A nanobody against a bacterial secondary thiamine-phosphate synthase enzyme

How does a binder hold a surface where charged and greasy side chains lie side by side? The site on this secondary thiamine-phosphate synthase enzyme is a helix bearing two arginines, next to strands that offer hydrophobic side chains, acids and exposed backbone. Polar groups that give up water on binding need new partners, while nonpolar groups need a close fit.

The target sequence is: MVITRVFEIKTDGKLTLIDISGQVERLLRNSRLAEGIVTVFIPGNTVALTTVTCEGGKTSNQEQIWQKLQIFGSEPAETQLKTALIGTSLTVPFSRGQMHLDTWQQIVLVDFGQGERWHQITVQMQGE

The starting binder, a nanobody, is: EVQLQESGGGLVQAGGSLRLSCAASGRTSSIRIMGWFRQAPGKEREFVAEIWLRNGAKYYADSVKGRFTISRDNAKNTVYLQMNSLKPEDTAVYYCAAGTGGEADFEYWGQGTQVTVSS

This is the structural model for those sequences.
């Protein structure tokens, strides 16, 4: 069974990591699928998708990660490189309706773009 | 404890618009998600739209996508549902709901506001 859902999110261009784990978890829970894989995708070349671990739910790790990413610069070619190296798609297996993420592991958008922009995030769940 | 109060319901002709509001009071700092559900007579309550307060992510039921817009005013702990291009099938009691990120998606519910769309 394949279920595709899309949610909208606005990025503000302030060079931040945005936790979207809650949105993916809710869409997976509502699918009622018990076992399978979840693929998350964002089109374009200015926003990447990855996972990070934020011990105790603290956002301070996100700020430190963001600061180190800035060493690659911010010209258009460098932005495209950062996005390409991190990727715009990821897949997480799930069992018993729950993704195989570690405690405090989050699915995050990494916004390298400028200004406020709306994005369509595709969550495709395949399983049973 | 969180309390939710809807407003803005009423009677409107097909093709018209209404804007619903939901004001949250009480322990609002724990709210992570707010949304709208609706229930027509003799039918089960169905999801309409949601907004996540931290990151602003929005999700819509397919039946309302493109016609309804959820938004918020963080300063007032208020969410809105702008309903455009209304159809008779949108006639229902609309409920505001809120959740704290626990096991249940939505833990708190308003009393509802009636929306009636005449043909």
């Amino acid at each position: 069974m394949v279920i595709t859902r899309v949610f909208e999110i606005k990025t503000d261009g302030k060079l931040t990591l945005i936790d979207i784990s809650g949105q993916v978890e809710r869409l997976l829970r509502n699918s009622r699928l018990a076992e399978g894989i979840v693929t998350v995708f964002i089109p374009g070349n200015t926003v990447a998708l990855t996972t990070v671990t934020c011990e105790g739910g603290k956002t301070s790790n996100q700020e430190q990660i963001w600061q180190k990413l800035q060493i690659f610069g911010s010209e258009p070619a460098e932005t495209q490189l950062k996005t390409a190296l991190i990727g715009t798609s990821l897949t997480v297996p799930f069992s018993r309706g729950q993704m195989h993420l570690d405690t405090w592991q989050q699915i995050v958008l990494v916004d390298f773009g400028q200004g406020e922009r709306w994005h369509q995030i595709t969550v495709q769940m395949q399983g049973e | 404890e969180v309390q939710l109060q809807e407003s803005g319901g009423g009677l409107v002709q097909a093709g018209g618009s209404l804007r619903l509001s939901c004001a949250a009071s009480g322990r609002t700092s724990s709210i992570r998600i707010m949304g709208w559900f609706r229930q027509a007579p003799g039918k089960e309550r169905e999801f309409v739209a949601e907004i996540w307060l931290r990151n602003g992510a929005k999700y819509y039921a397919d039946s309302v996508k493109g016609r309804f817009t959820i938004s918020r005013d963080n300063a007032k702990n208020t969410v809105y549902l702008q309903m455009n291009s209304l159809k008779p099938e949108d006639t229902a009691v609309y409920y505001c709901a809120a959740g704290t990120g626990g096991e249940a998606d939505f833990e708190y519910w308003g009393q509802g506001t009636q929306v009636t769309v005449s043909s």

Residues are numbered sequentially along each chain, not by an antibody scheme. All structures and binding changes here are computed predictions, not observations. Each trial alters the working design, the best found up to that point.

The first trial combines E50Y in CDR2 with F106Q in CDR3. Both original residues rest against R26 of the target helix, and E50 forms a salt bridge with it. In the prediction, the pair seems to hurt binding badly. No reliable bound arrangement emerges. Removing both a countercharge and an aromatic neighbour may leave the arginine poorly accommodated, though their shares cannot be separated.

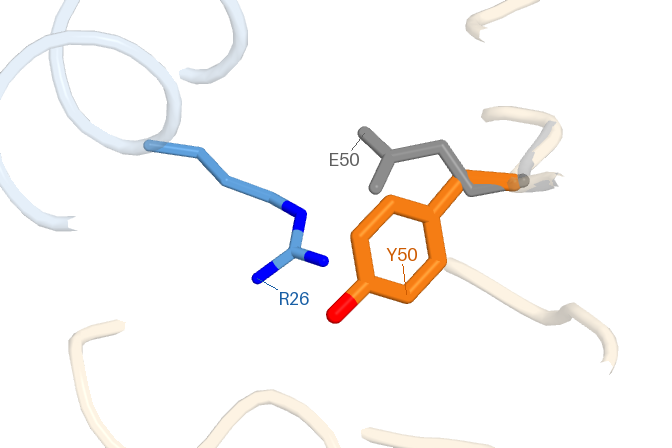
E50Y overlaid on the earlier pose beside target R26, with the old side chain gray, the new one orange and target residues blue. Here and below, any dashes link polar atoms that lie close in one sampled model; only those that persist from model to model count as bonds in the text.

Next comes R54T, at a CDR2 arginine that only grazes target D19. The binder is expected to gain affinity over the working design. Threonine makes no lasting contact with the target, so the contacts do not explain the gain. R54T is carried forward.

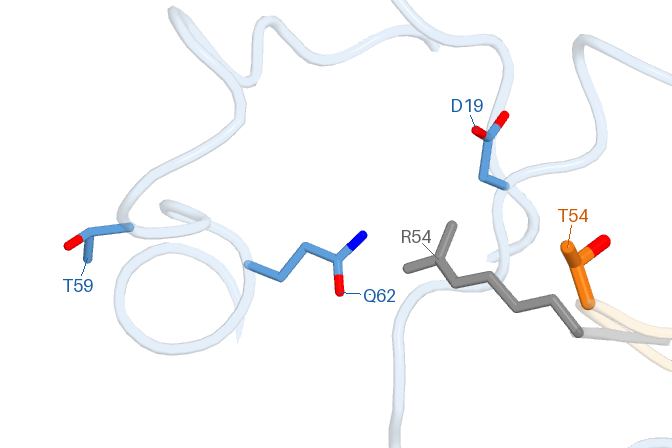
R54T with target D19, T59 and Q62.

Trial 3 pairs N55S with A57I in CDR2. N55 lies against target I9 and hydrogen-bonds to Q23 and the backbone of D19, while A57 nestles among target F7, I9 and Q23. The computed result is probably a much worse binder, and its placement is uncertain. Serine may be too short to make both bonds, or isoleucine too bulky for the space alanine fills.

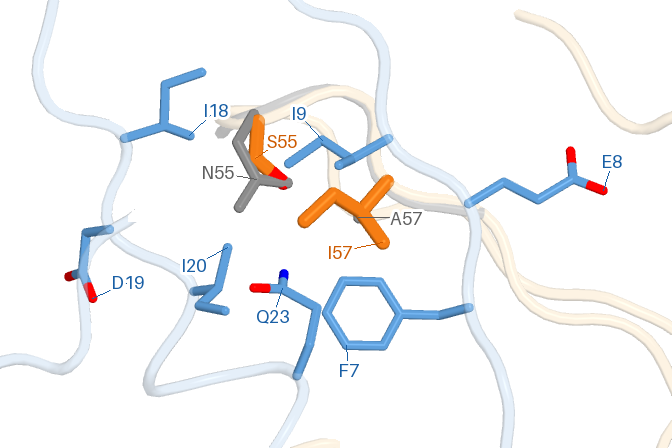
N55S and A57I overlaid on the earlier pose, near target F7, I9, D19 and Q23.

D105E lengthens a CDR3 acid that leans on target R26 and forms salt bridges with both R26 and R29. The predicted effect on affinity is detrimental. Glutamate retains only the bridge to R26. Since the charge is unchanged, the extra methylene probably places the carboxylate less well between the two arginines.

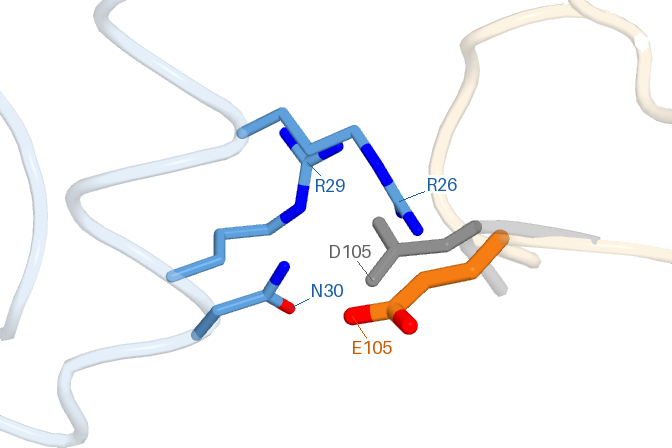
D105E with target R26, R29 and N30.

Trial 5 makes K58R in CDR2 and G102Y in CDR3. K58 shares a backbone-to-backbone hydrogen bond with target E8 and lies against target W118; G102 has no persistent contact. Together the mutations seem to help binding in the model. R58 keeps both contacts and adds a salt bridge to E8. CDR3 also rearranges its contacts: the backbones of G101 and Y102 bond to target R29, those of E103 and A104 bond to R26, and D105 lets go of both arginines. Either set of changes could supply the gain, and both mutations are kept.

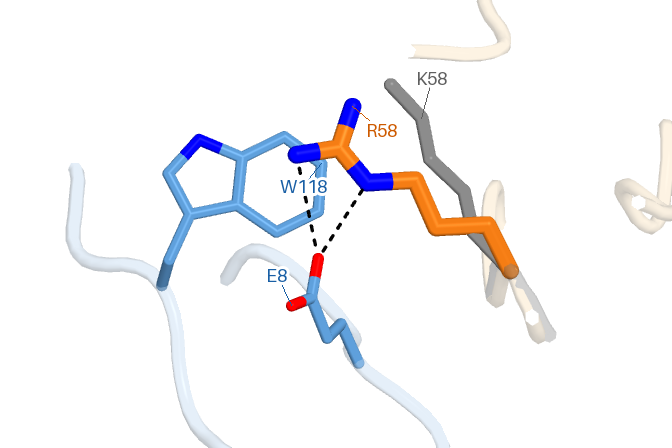
K58R with target E8 and W118.

N55Y and F106Y follow, replacing the asparagine that touches target I9, D19 and Q23 and the phenylalanine beside target R26. A large loss of affinity is expected, and the model finds no convincing complex. A ring at 55 may overcrowd the amide's niche, although the added hydroxyl at 106 could also contribute.

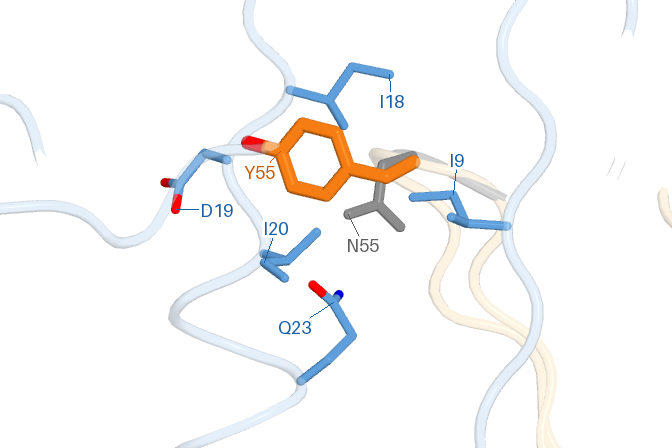
N55Y overlaid on the earlier pose, near target I9, D19 and Q23.

R58K restores lysine, with Y102 still present, where arginine engages target E8 and W118. The prediction is that this probably makes a much worse binder. Lysine keeps the backbone bond and the W118 contact, but the salt bridge disappears, as do the bonds from G101 and Y102 to target R29. This isolates a contribution from R58. Its longer reach and broad guanidinium group probably meet E8 in a way that lysine's equal charge cannot.

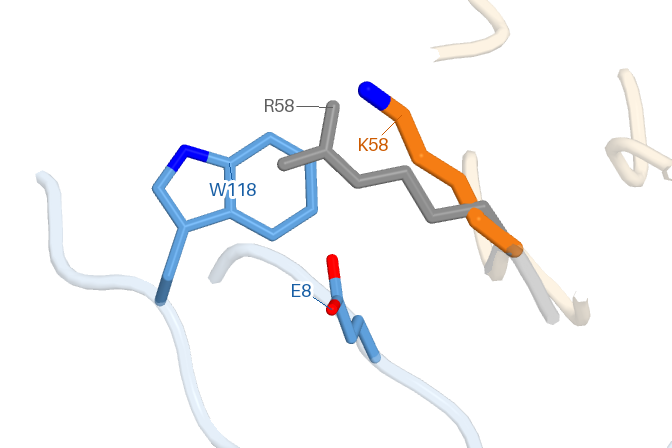
R58K with target E8 and W118.

E103N changes a CDR3 residue whose backbone bonds to target R26. The computed effect on affinity is unfavorable. The backbone now bonds to target R29, which loses G101 and Y102 as partners and regains D105, while binder Y59 picks up target F7. Even without a salt bridge of its own, the glutamate may have helped by offsetting the helix's positive charge.

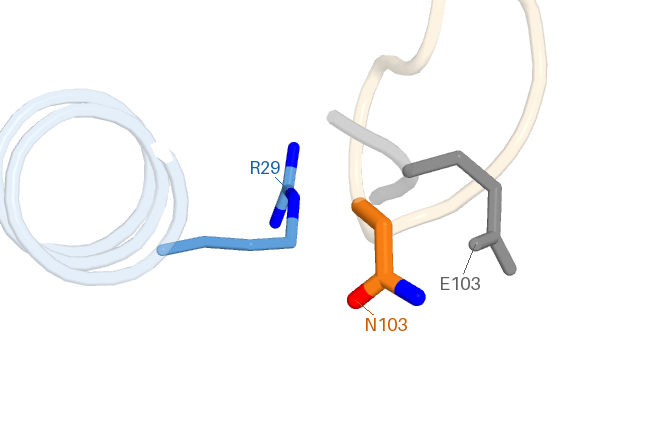
E103N beside target R29, with the old binder overlaid on the new pose.

Trial 9 joins Y59K in CDR2 with G101E in CDR3. Y59 hydrogen-bonds to target R5 and lies along R5 and V6, and the backbone of G101 bonds to target R29. As modelled, the combination seems to harm binding severely, leaving no dependable pose. Lysine would bring positive charge close to R5, and losing glycine may restrict the loop; either could be responsible.

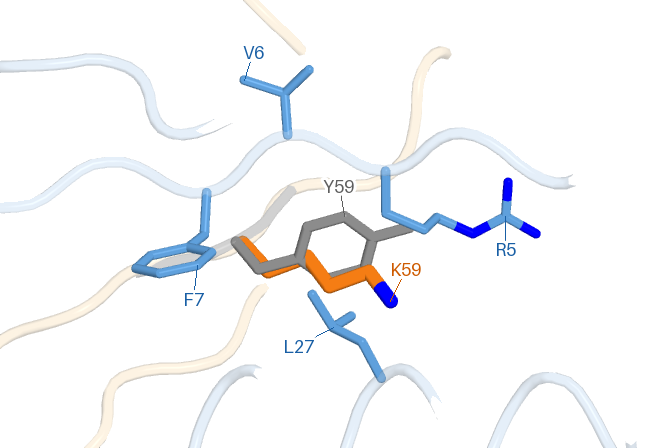
Y59K overlaid on the earlier pose, near target R5, V6, F7 and L27.

N55A, on its own, removes the amide that lies by target I9 and links D19 to Q23. The binder is predicted to lose a great deal of affinity and has no well-defined position on the target. Alanine is unlikely to clash, so the loss points to the asparagine's hydrogen bonds and fit.

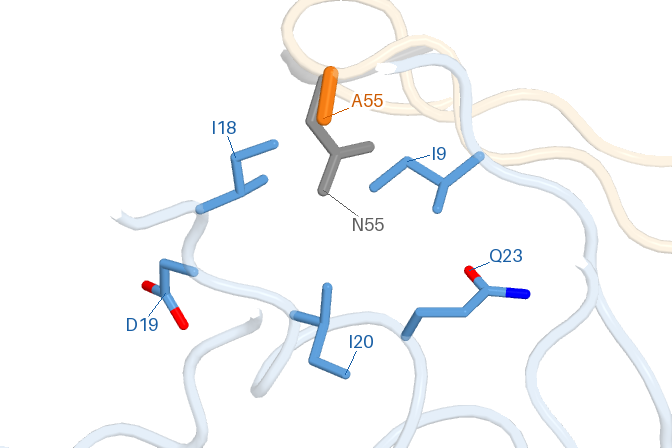
N55A with target I9, D19 and Q23.

E103Y puts a ring on the residue whose backbone bonds to target R26. By computation, this is probably a worse binder. Tyrosine settles against target R29, and the surrounding contacts shift just as they do with E103N. Two very different neutral side chains giving similar results supports the idea that negative charge is useful here.

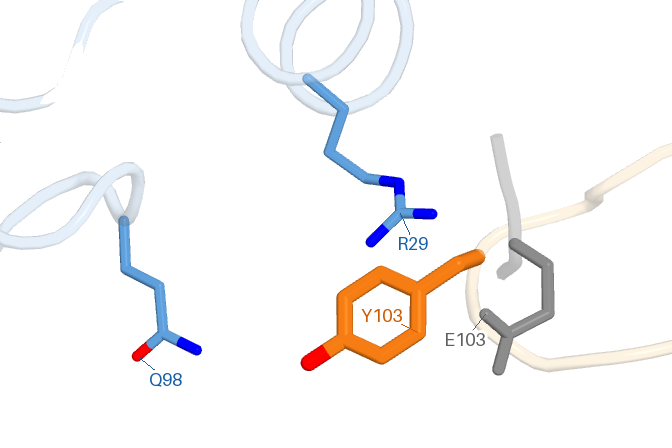
E103Y near target R29 and Q98, with the old binder overlaid on the new pose.

Trial 12 combines R58W with A104L. R58 holds target E8 and W118, while A104 in CDR3 bonds to target R26 through its backbone and touches R29. The expected effect on affinity is strongly detrimental, and no trustworthy complex results. Tryptophan cannot form the salt bridge, which may be explanation enough, but leucine could also crowd the helix.

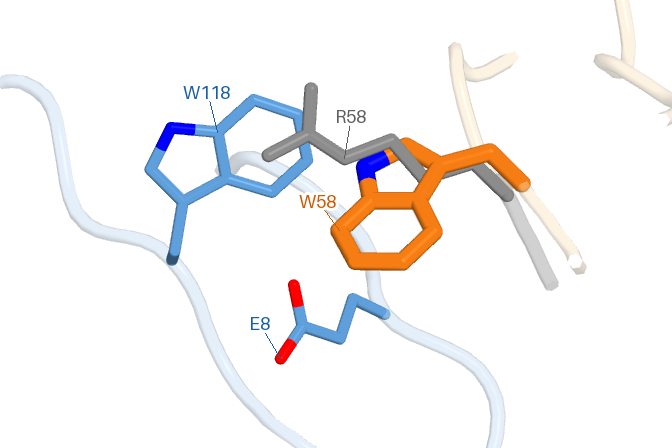
R58W with target E8 and W118.

N55M offers a flexible, nonpolar side chain in place of the amide contacting target I9, D19 and Q23. In the model it seems to damage binding greatly, and the binder is not placed with any assurance. Methionine could in principle cover I9, but it is a poor hydrogen-bond partner. Together with alanine, it suggests that nonpolar contact cannot replace those bonds.

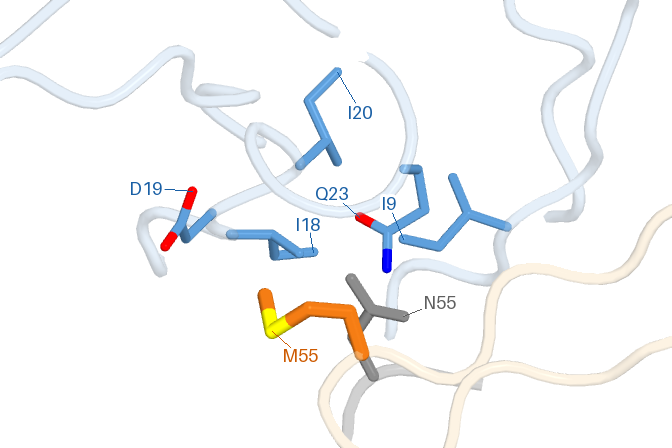
N55M overlaid on the earlier pose, near target I9, D19 and Q23.

D105Y replaces an aspartate that, in the working design, no longer has a stable target contact. The binder is predicted to gain affinity. Tyrosine lies against target R26 and R29 and hydrogen-bonds to the backbone of R26. Elsewhere, E103 replaces G101 and Y102 in bonding to R29, Y59 gains target F7, and binder I33 eases away from R26. An aromatic ring suits arginine's flat head and aliphatic stem, so an idle residue has probably become a useful one. D105Y joins the working design.

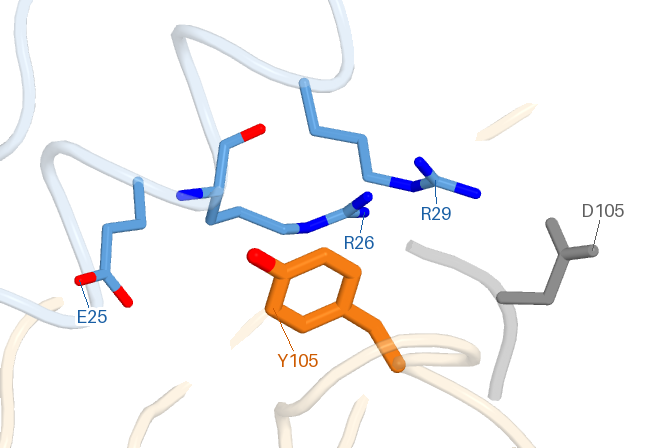
D105Y near target E25, R26 and R29, with the old binder overlaid on the new pose.

R58E reverses the charge of the residue that pairs with target E8 and rests on W118. The modelled variant is probably a far worse binder, with no secure pose. Setting one carboxylate beside another would be expected to turn attraction into repulsion.

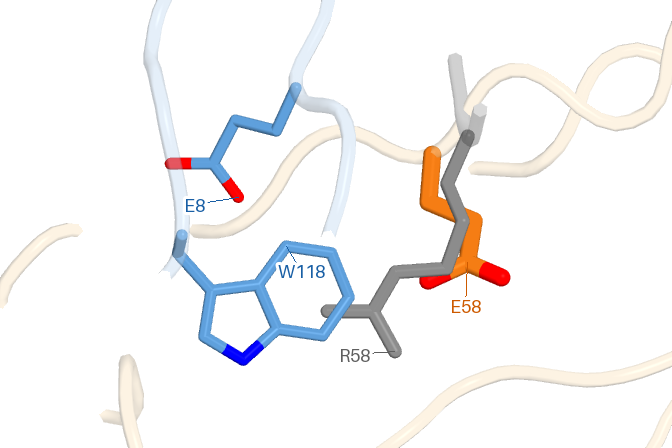
R58E with target E8 and W118.

R58T substitutes a short, neutral side chain for the same arginine at target E8 and W118. The predicted effect on affinity is severely detrimental, and again the placement is unreliable. Threonine brings no repelling charge, so simply losing arginine's reach and salt bridge appears sufficient, in keeping with the lysine result.

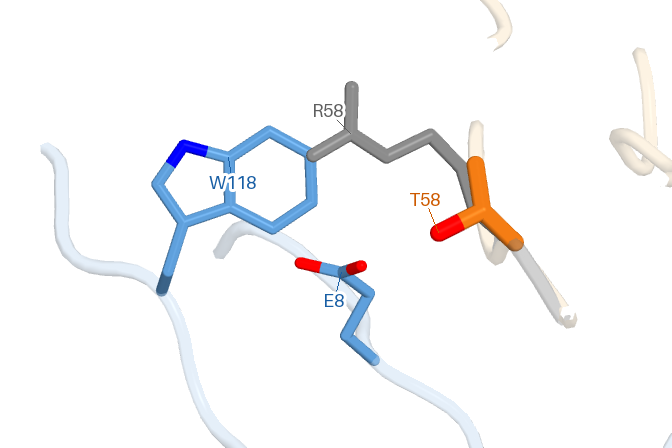
R58T overlaid on the earlier pose, near target E8 and W118.

Trial 17 pairs I33W in CDR1 with Y59F. I33 just brushes target R26, while Y59 hydrogen-bonds to target R5 and covers R5, V6, F7 and L27. The computation suggests that the pair hurts binding greatly. F59 retains only F7 and L27. W33 presses on R26 as Y105 loses its packing there, and Y102 reaches target G22 and E25. The missing hydroxyl may be costly, or tryptophan may compete with Y105; the trial cannot distinguish them.

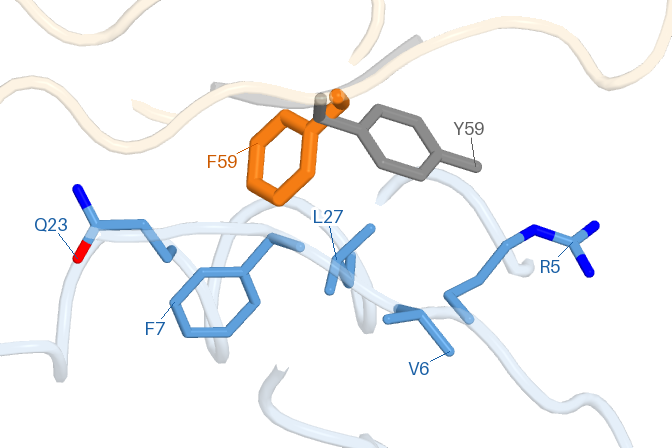
Y59F with target R5, V6, F7, Q23 and L27.

G56S and Y59G alter a CDR2 glycine that skims target E8 and the tyrosine spanning target R5, V6, F7 and L27. The binder is expected to show a steep loss of affinity. S56 only glances off E8 and W118, G59 keeps no regular contact, and both E50 and R58 lose some packing. Removing the ring is a plausible cause, although serine may also disturb the turn.

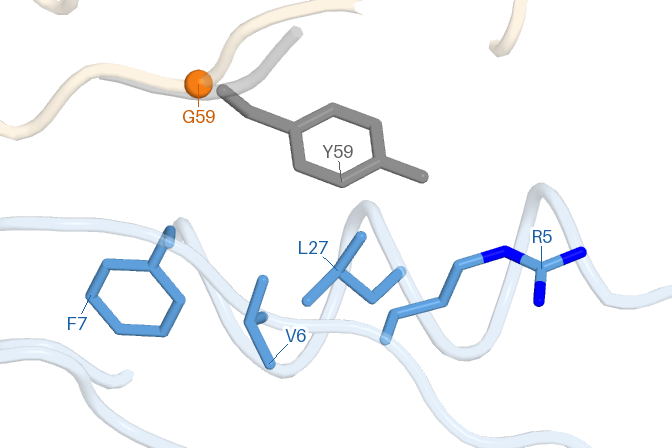
Y59G with target R5, V6, F7 and L27.

The best design overall is that of trial 14, carrying R54T, K58R, G102Y and D105Y. It has a confidently modelled interface and is predicted to bind far better than the starting nanobody.

Its sequence is: EVQLQESGGGLVQAGGSLRLSCAASGRTSSIRIMGWFRQAPGKEREFVAEIWLTNGARYYADSVKGRFTISRDNAKNTVYLQMNSLKPEDTAVYYCAAGTGYEAYFEYWGQGTQVTVSS

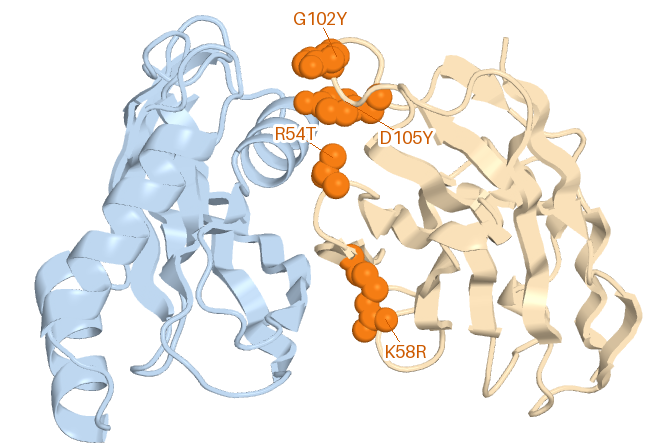
The final complex, with the target pale blue, the binder pale orange and side chains that differ from the start shown as orange spheres.

The predictions favor a precisely fitted CDR2. Binder position 55 calls for asparagine, bonding to target Q23 and the D19 backbone, and position 58 for arginine, pairing with target E8 and resting on W118. Around them, W52 covers the helix, E50 pairs with target R26, the small A57 fits against target F7 and I9, and Y59 reaches from target R5 to L27. Support for these four is less direct, because W52 is never varied and the others change only in pairs. Threonine is preferred to arginine at 54, for no evident contact reason.

In CDR3, the predictions favor meeting target R26 and R29 with glutamate at 103 and tyrosine at 105; Y102 is retained without evidence of a benefit of its own. They argue against nonpolar replacements at 55, neutral ones at 103, and any of the tested substitutes for R58, even lysine.